Designing a nanobody against a Vibrio DUF4198 domain-containing protein

Target sequence, which may be one domain of the protein: MLIMSVSFMFDFFKPYKLKISPEVNGVIKKQGEPVKNMEVTLLAGLNDYKEVIAFTDRDGRFHFDELIQGLWFKPSALNTNVIGIQITAKFNNHDVLLWSSDSGLSIHDYITNNLKNLECDIESQESEYHFKNRVVEKGADHLVFGVCKLSGFDSKYQEEE

Starting nanobody, numbered sequentially along the chain: QVQLVESGGGLVQPGGSLRLSCVASGFTSDKYRTNWFRQAPGKEREFVAGVNTLVDRTYYADSVKGRFTVSRDDAKNTVYLQMNSLKPEDTGVYYCKRYQFFSGLYLWGQGTQVTVSS

Every structure here, and every gain, loss or lack of change in binding, is computed rather than measured.

1. What does R33V do in the binder's CDR1, where Arg33 forms salt bridges with target Glu126 and Glu159 and rests against target Phe145? Predicted affinity falls sharply. Val33 makes no lasting contact, the binder shifts, and its Asn52 and Tyr59 lose their hydrogen bonds to Glu126. A short, uncharged side chain probably cannot hold this acidic patch.

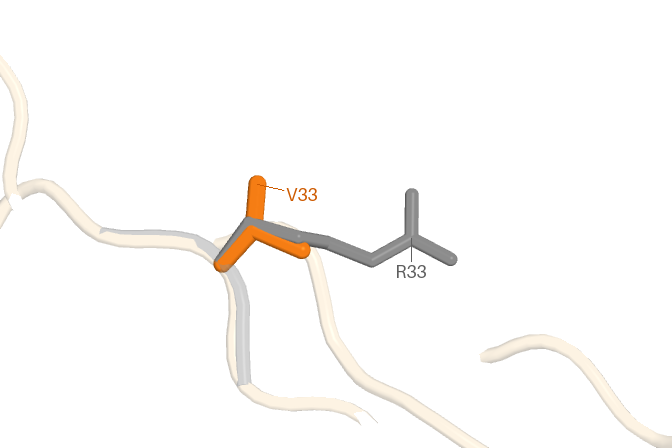
R33V is shown with the old binder laid onto the new pose, the old side chain gray and the new one orange; target residues, blue in other close-ups, are too distant to draw. Dashes in these pictures mark polar contacts in a single prediction; some don't hold up in repeat predictions, and the text doesn't count them.

2. How does N35Y+K97I+F102M fare? Binder Asn35 grazes target Glu128 and Glu159, binder Lys97 pairs with Glu128, and binder Phe102 lies against target Leu43, Tyr49 and Gln86, its backbone hydrogen-bonded to target Asp102. Computed binding goes down steeply, and the mutant cannot be placed reliably. Losing either the charge or the ring could matter, but the effects cannot be separated.

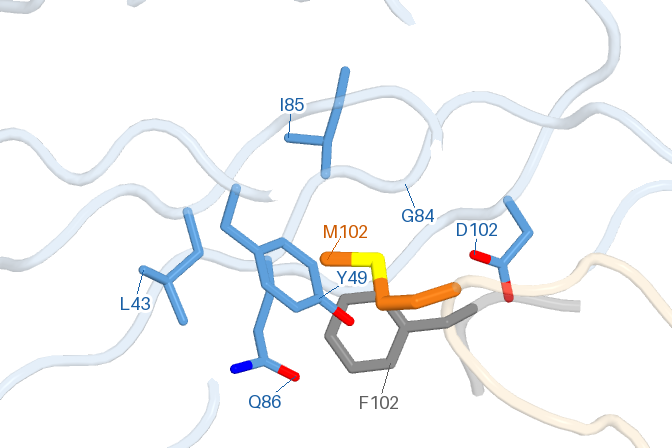
F102M is shown with target Leu43, Tyr49, Gln86 and Asp102.

3. What happens with R33N, which puts a polar amide where the binder's arginine pairs with target Glu126 and Glu159? It is predicted to weaken binding greatly, and no dependable arrangement emerges. Taken with valine, this suggests that the position needs positive charge, length or both.

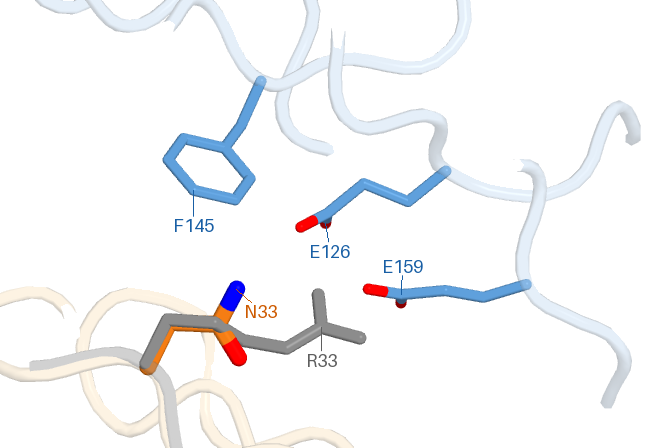
R33N is laid onto the earlier pose beside target Glu126, Phe145 and Glu159.

4. What about F102V, which replaces the CDR3 ring lying against target Leu43, Tyr49 and Gln86? Predicted affinity decreases sharply, leaving the binder's position uncertain. Valine is hydrophobic but probably too small to cover the surface that phenylalanine does.

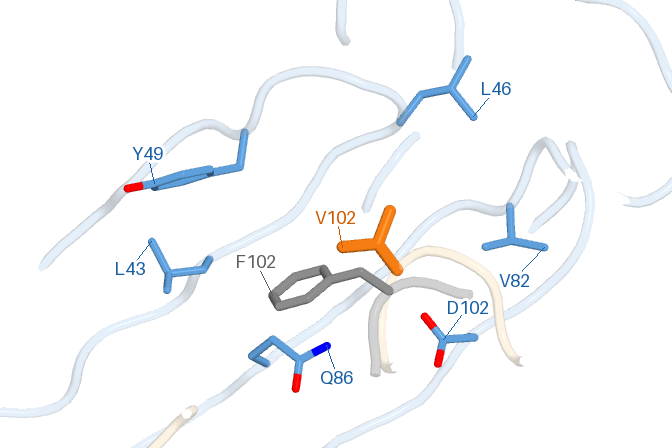
F102V is shown with target Leu43, Tyr49, Gln86 and Asp102.

5. What follows from Y59P+S103Q+Y106L? Binder Tyr59 hydrogen-bonds to target Glu126, binder Ser103 brushes target Val82 and Asp102, and binder Tyr106 rests on target Leu143. Predicted affinity rises, and this mutant replaces the starting nanobody as the working design. Pro59 meets target Glu160, while Gln103 and Leu106 make only faint contact. The binder shifts, bringing its Phe37 against target Glu159 and its Phe47 against Glu160, which also gains a salt bridge from binder Arg57 and is no longer close to the like-charged binder Asp62. A better fit to this acidic loop may outweigh the hydrogen bonds lost at Glu126, though this mutant isolates no single substitution.

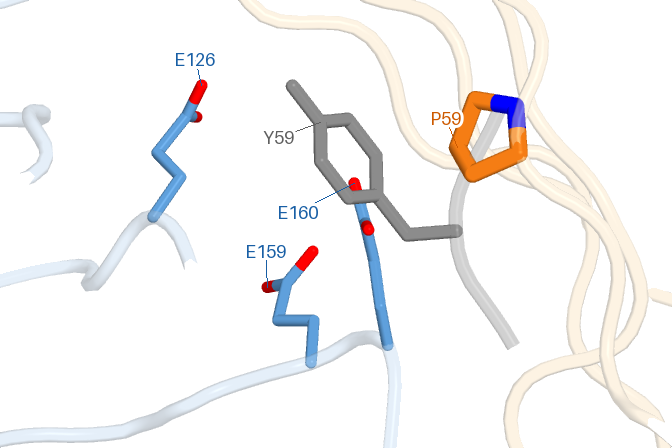
Y59P is shown with target Glu126, Glu159 and Glu160.

6. How does K97H affect CDR3, where Lys97 now forms salt bridges with target Glu128 and Glu159? Computed binding goes down. His97 has no stable partner, and binder Phe37, Arg57 and Pro59 lose contacts with the acidic loop. Histidine is shorter and mostly neutral, which likely keeps it from bridging the glutamates.

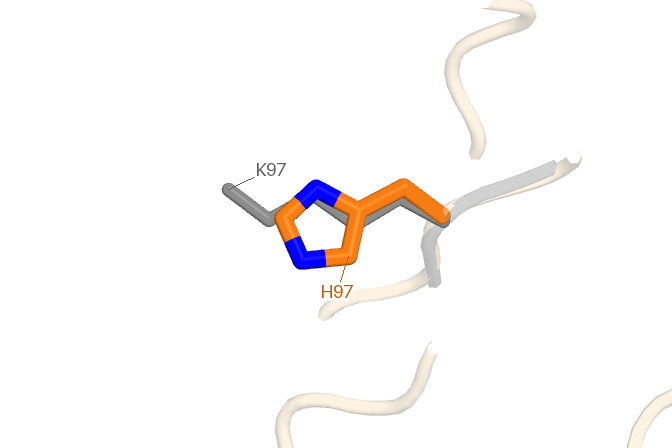
K97H is shown with the old binder laid onto the new pose and no target residue near enough to draw.

7. What does R33K change, given that binder Arg33 touches target Glu126, Glu159 and Phe145? It is predicted to strengthen binding and joins the working design. Lys33 keeps the Glu126 salt bridge and the Phe145 contact but gives up Glu159. Retained charge plausibly sets it apart from valine and asparagine, though the contacts do not explain its advantage over arginine.

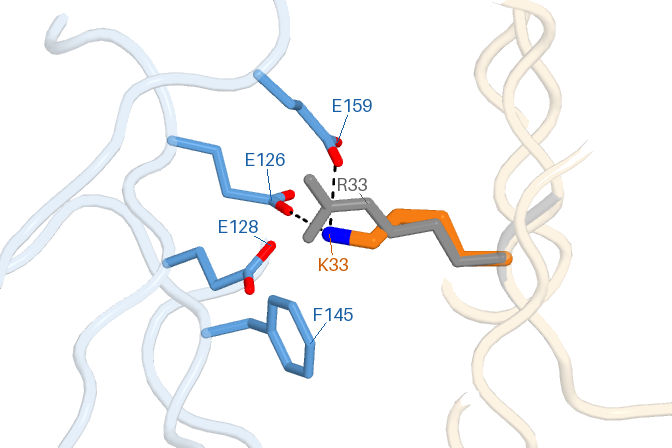
R33K is shown with target Glu126, Glu128, Phe145 and Glu159.

8. In CDR2, Asn52 only skims target Leu97 and Glu126, so what does N52R do? Predicted affinity falls. Arg52 forms a salt bridge with target Glu159 and a hydrogen bond to the backbone of target Glu160. However, binder Lys97 loses target Glu128 and binder Phe47 loses Glu159, so the added charge may disrupt more than it contributes.

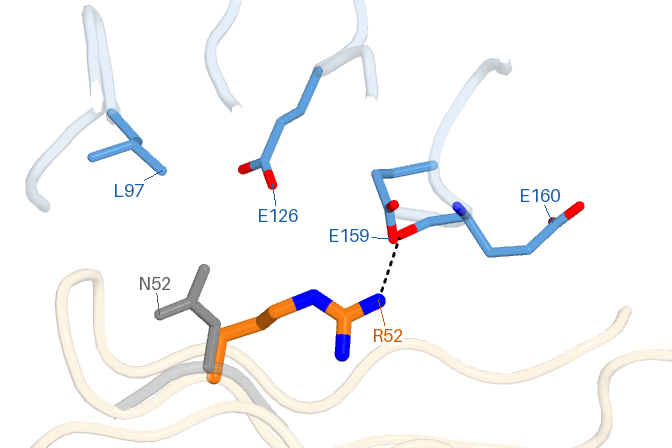
N52R is shown with target Leu97, Glu126, Glu159 and Glu160.

9. What is the effect of V55Q+F102N+L106W? Binder Val55 lies along target Asp95, Val96 and Leu97, binder Phe102 covers target Leu43, Tyr49, Gly84 and Gln86, and binder Leu106 now touches target Leu143. Predicted affinity decreases greatly, with no reliable model of the complex. Making hydrophobic contacts polar is a plausible cause, although the bulky tryptophan may contribute.

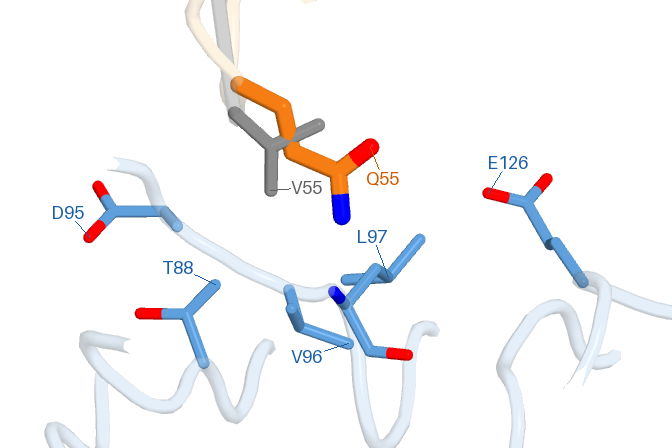
V55Q is laid onto the earlier pose near target Thr88, Asp95, Val96 and Leu97.

10. How does F102W play out where the binder's ring meets target Leu43, Tyr49, Gly84 and Gln86? Computed binding is about unchanged, and the working design keeps phenylalanine. Trp102 loses Leu43 but retains the others and the backbone hydrogen bond to target Asp102, while binder Asn52 regains its bond to target Glu126. The site appears to accept the larger ring without net benefit.

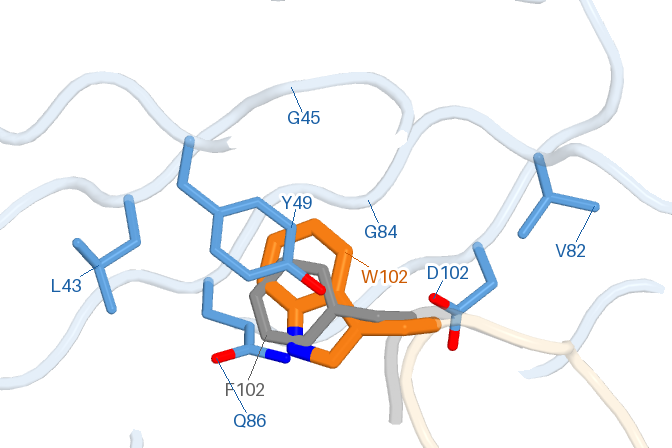
F102W is shown with target Leu43, Tyr49, Gly84, Gln86 and Asp102.

11. What comes of D56S, at a CDR2 aspartate with no persistent target contact? Predicted affinity increases, and the substitution is carried forward. Ser56 sits against target Asp95, hydrogen-bonding through both side chain and backbone. Binder Lys31 also meets target Leu43, and binder Lys97 settles against target Glu159. Serine probably removes repulsion between the aspartates while supplying a small hydrogen-bond donor.

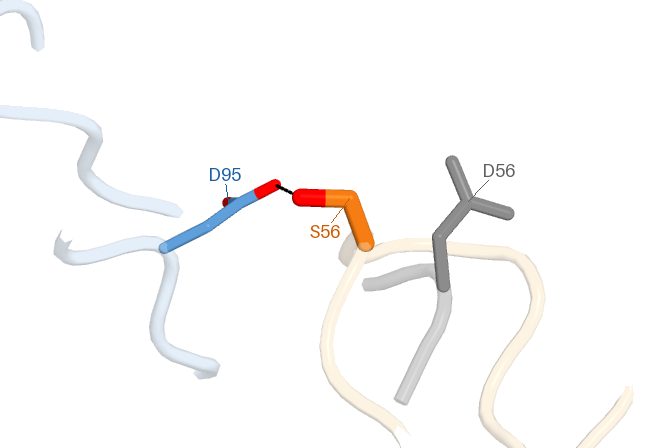
D56S is shown with target Asp95.

12. What does F102H do to the binder's contact with target Leu43, Tyr49, Gly84 and Gln86? It is predicted to weaken binding. His102 keeps Tyr49 and hydrogen-bonds to Gln86 but leaves Leu43 and Gly84. The smaller, more polar ring seems to sacrifice packing that the hydrogen bond cannot replace.

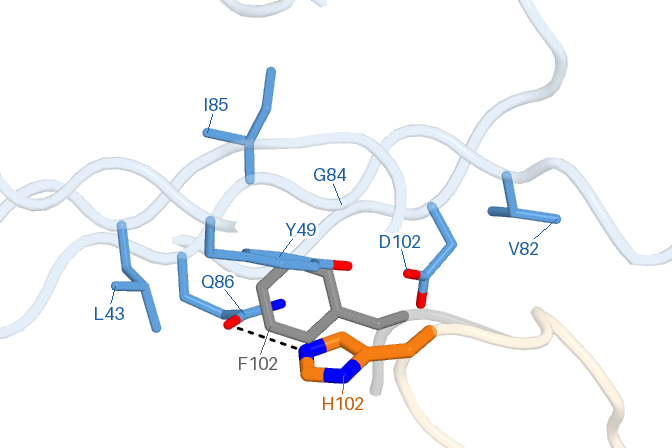
F102H is shown with target Leu43, Tyr49, Gly84, Gln86 and Asp102.

13. With binder Ser56 hydrogen-bonded to target Asp95, how does S56I fare? Computed binding goes down. Ile56 makes no lasting contact, and binder Lys31 leaves target Leu43. Like the original aspartate, isoleucine lacks serine's hydroxyl donor, which likely explains the preference.

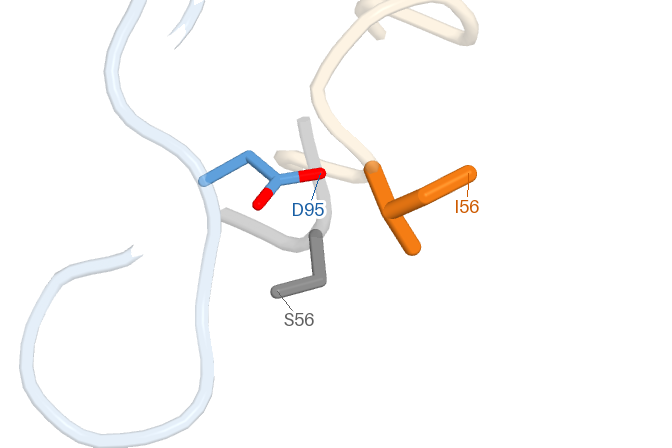
S56I is shown with target Asp95.

14. What results from K33G+K97E+F102Y? Binder Lys33 pairs with target Glu126, binder Lys97 pairs with target Glu128 and Glu159, and binder Phe102 covers the patch around target Leu43 and Tyr49. Predicted affinity falls steeply, and no trustworthy placement emerges. Removing one positive charge and reversing another beside glutamates is probably costly, while the tyrosine's own effect remains unknown.

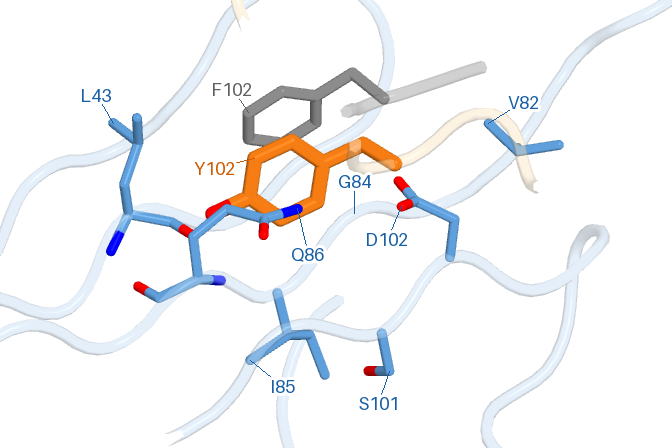
F102Y is laid onto the earlier pose near target Leu43, Gly84, Gln86 and Asp102.

15. What does Y99F do in CDR3, where Tyr99 hydrogen-bonds to target Asp102 and leans on target Leu143 and Phe145? Predicted affinity decreases. Phe99 touches the same residues but cannot make the hydrogen bond. Since only the hydroxyl is removed, that bond is the likely difference.

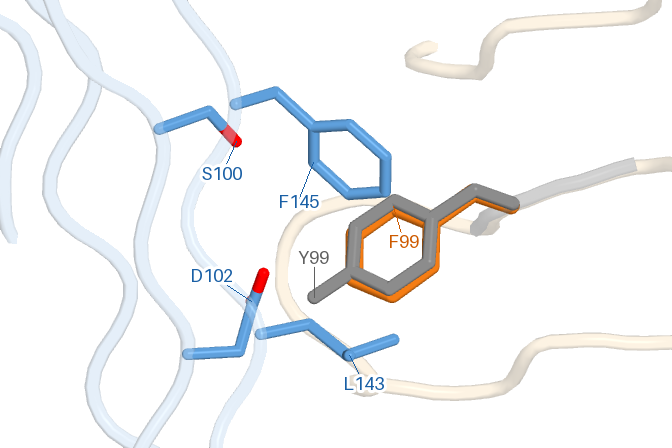
Y99F is shown with target Ser100, Asp102, Leu143 and Phe145.

16. Binder Leu54 rests against target Gln86, so what happens with L54Y? Computed binding goes down. Tyr54 keeps Gln86 and reaches target Thr88 and Leu97, but binder Val55 loses Thr88, and binder Lys31 and Phe37 also lose contacts. The larger ring may unsettle its neighbours, despite new polar contacts elsewhere.

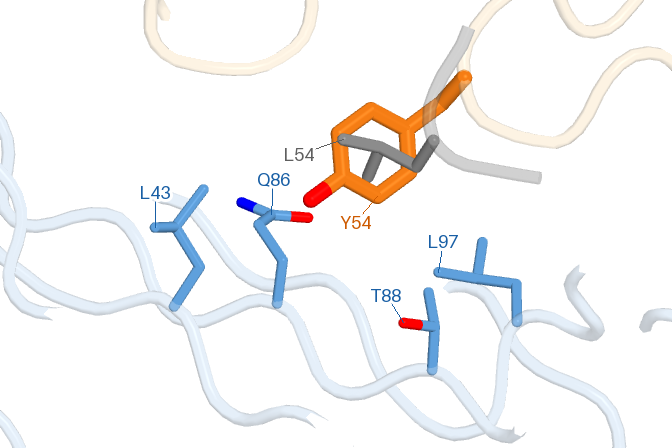
L54Y is shown with target Leu43, Gln86, Thr88 and Leu97.

17. What does P59Y do by restoring tyrosine where binder Pro59 touches target Glu160? It is predicted to weaken binding. Tyr59 still meets Glu160 but does not recover its old hydrogen bond to target Glu126, and binder Ser56 loses its hydrogen bonds to target Asp95. Proline may therefore help by positioning CDR2.

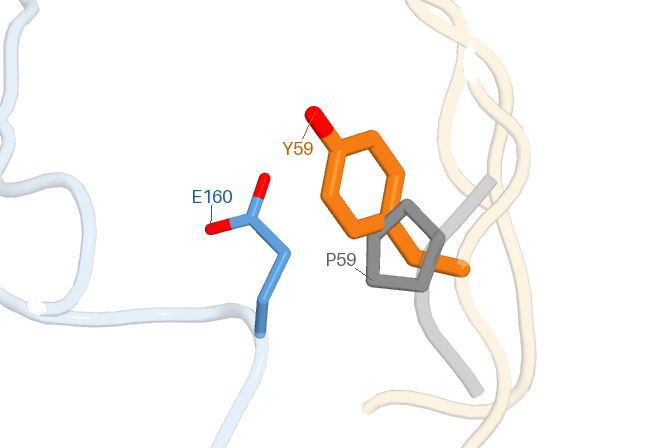
P59Y is shown with target Glu160.

18. How does K33V+L54N+F101E fare? Binder Lys33 pairs with target Glu126, binder Leu54 touches target Gln86, and binder Phe101 lies against target Gln86 and Ser100. Predicted affinity falls sharply, and the complex cannot be modelled with confidence. Valine at position 33 was already unfavorable alone, and another acidic residue may suit this target poorly, but each substitution's share is unresolved.

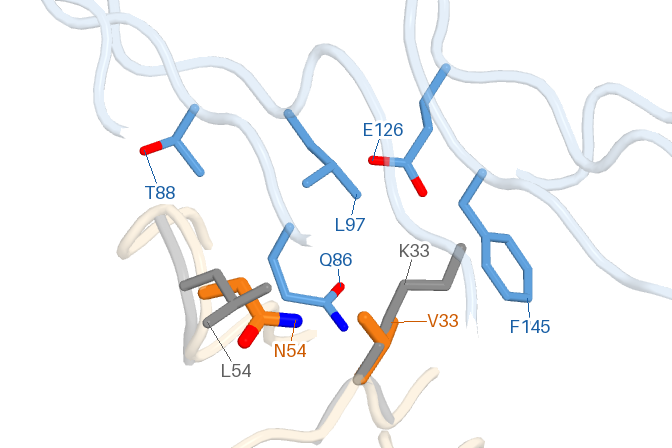
L54N and K33V are laid onto the earlier pose near target Gln86, Thr88, Leu97, Glu126 and Phe145.

The best design overall carries R33K+D56S+Y59P+S103Q+Y106L, with a confidently modelled interface and predicted affinity far above that of the starting nanobody.

Its sequence is: QVQLVESGGGLVQPGGSLRLSCVASGFTSDKYKTNWFRQAPGKEREFVAGVNTLVSRTPYADSVKGRFTVSRDDAKNTVYLQMNSLKPEDTGVYYCKRYQFFQGLLLWGQGTQVTVSS

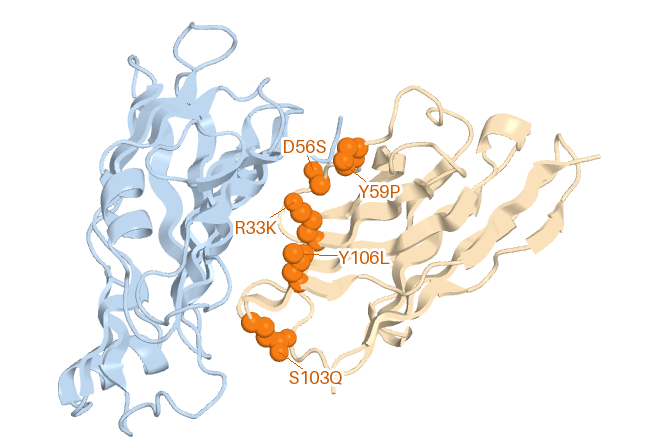
The final complex is shown with the target pale blue, the binder pale orange and the side chains that differ from the start as orange spheres.

Against this target, the predictions favor long, positive side chains facing the glutamates: binder Lys33 for target Glu126, and binder Lys97 for target Glu128 and Glu159. Binder Phe37, Phe47 and Pro59 lie against the target's Glu159 and Glu160 loop. In CDR2, the models prefer a small hydrogen-bond donor, Ser56, beside target Asp95, with the aliphatic Leu54 and Val55 resting on the target's strands.

In CDR3, they favor a large, hydrophobic aromatic ring at position 102, phenylalanine or tryptophan, against target Tyr49, Gly84 and Gln86. They also favor binder Tyr99, whose hydroxyl reaches target Asp102. Binder Phe101 and Leu106 add packing, though neither is tested alone.

The predictions argue against neutral side chains at binder positions 33 and 97, small or polar ones at 102, aspartate or isoleucine at 56, and loss of the hydroxyl at 99. They also disfavor arginine at 52 and tyrosine at 54 or 59, where the new side chain touches the target but contacts elsewhere are lost.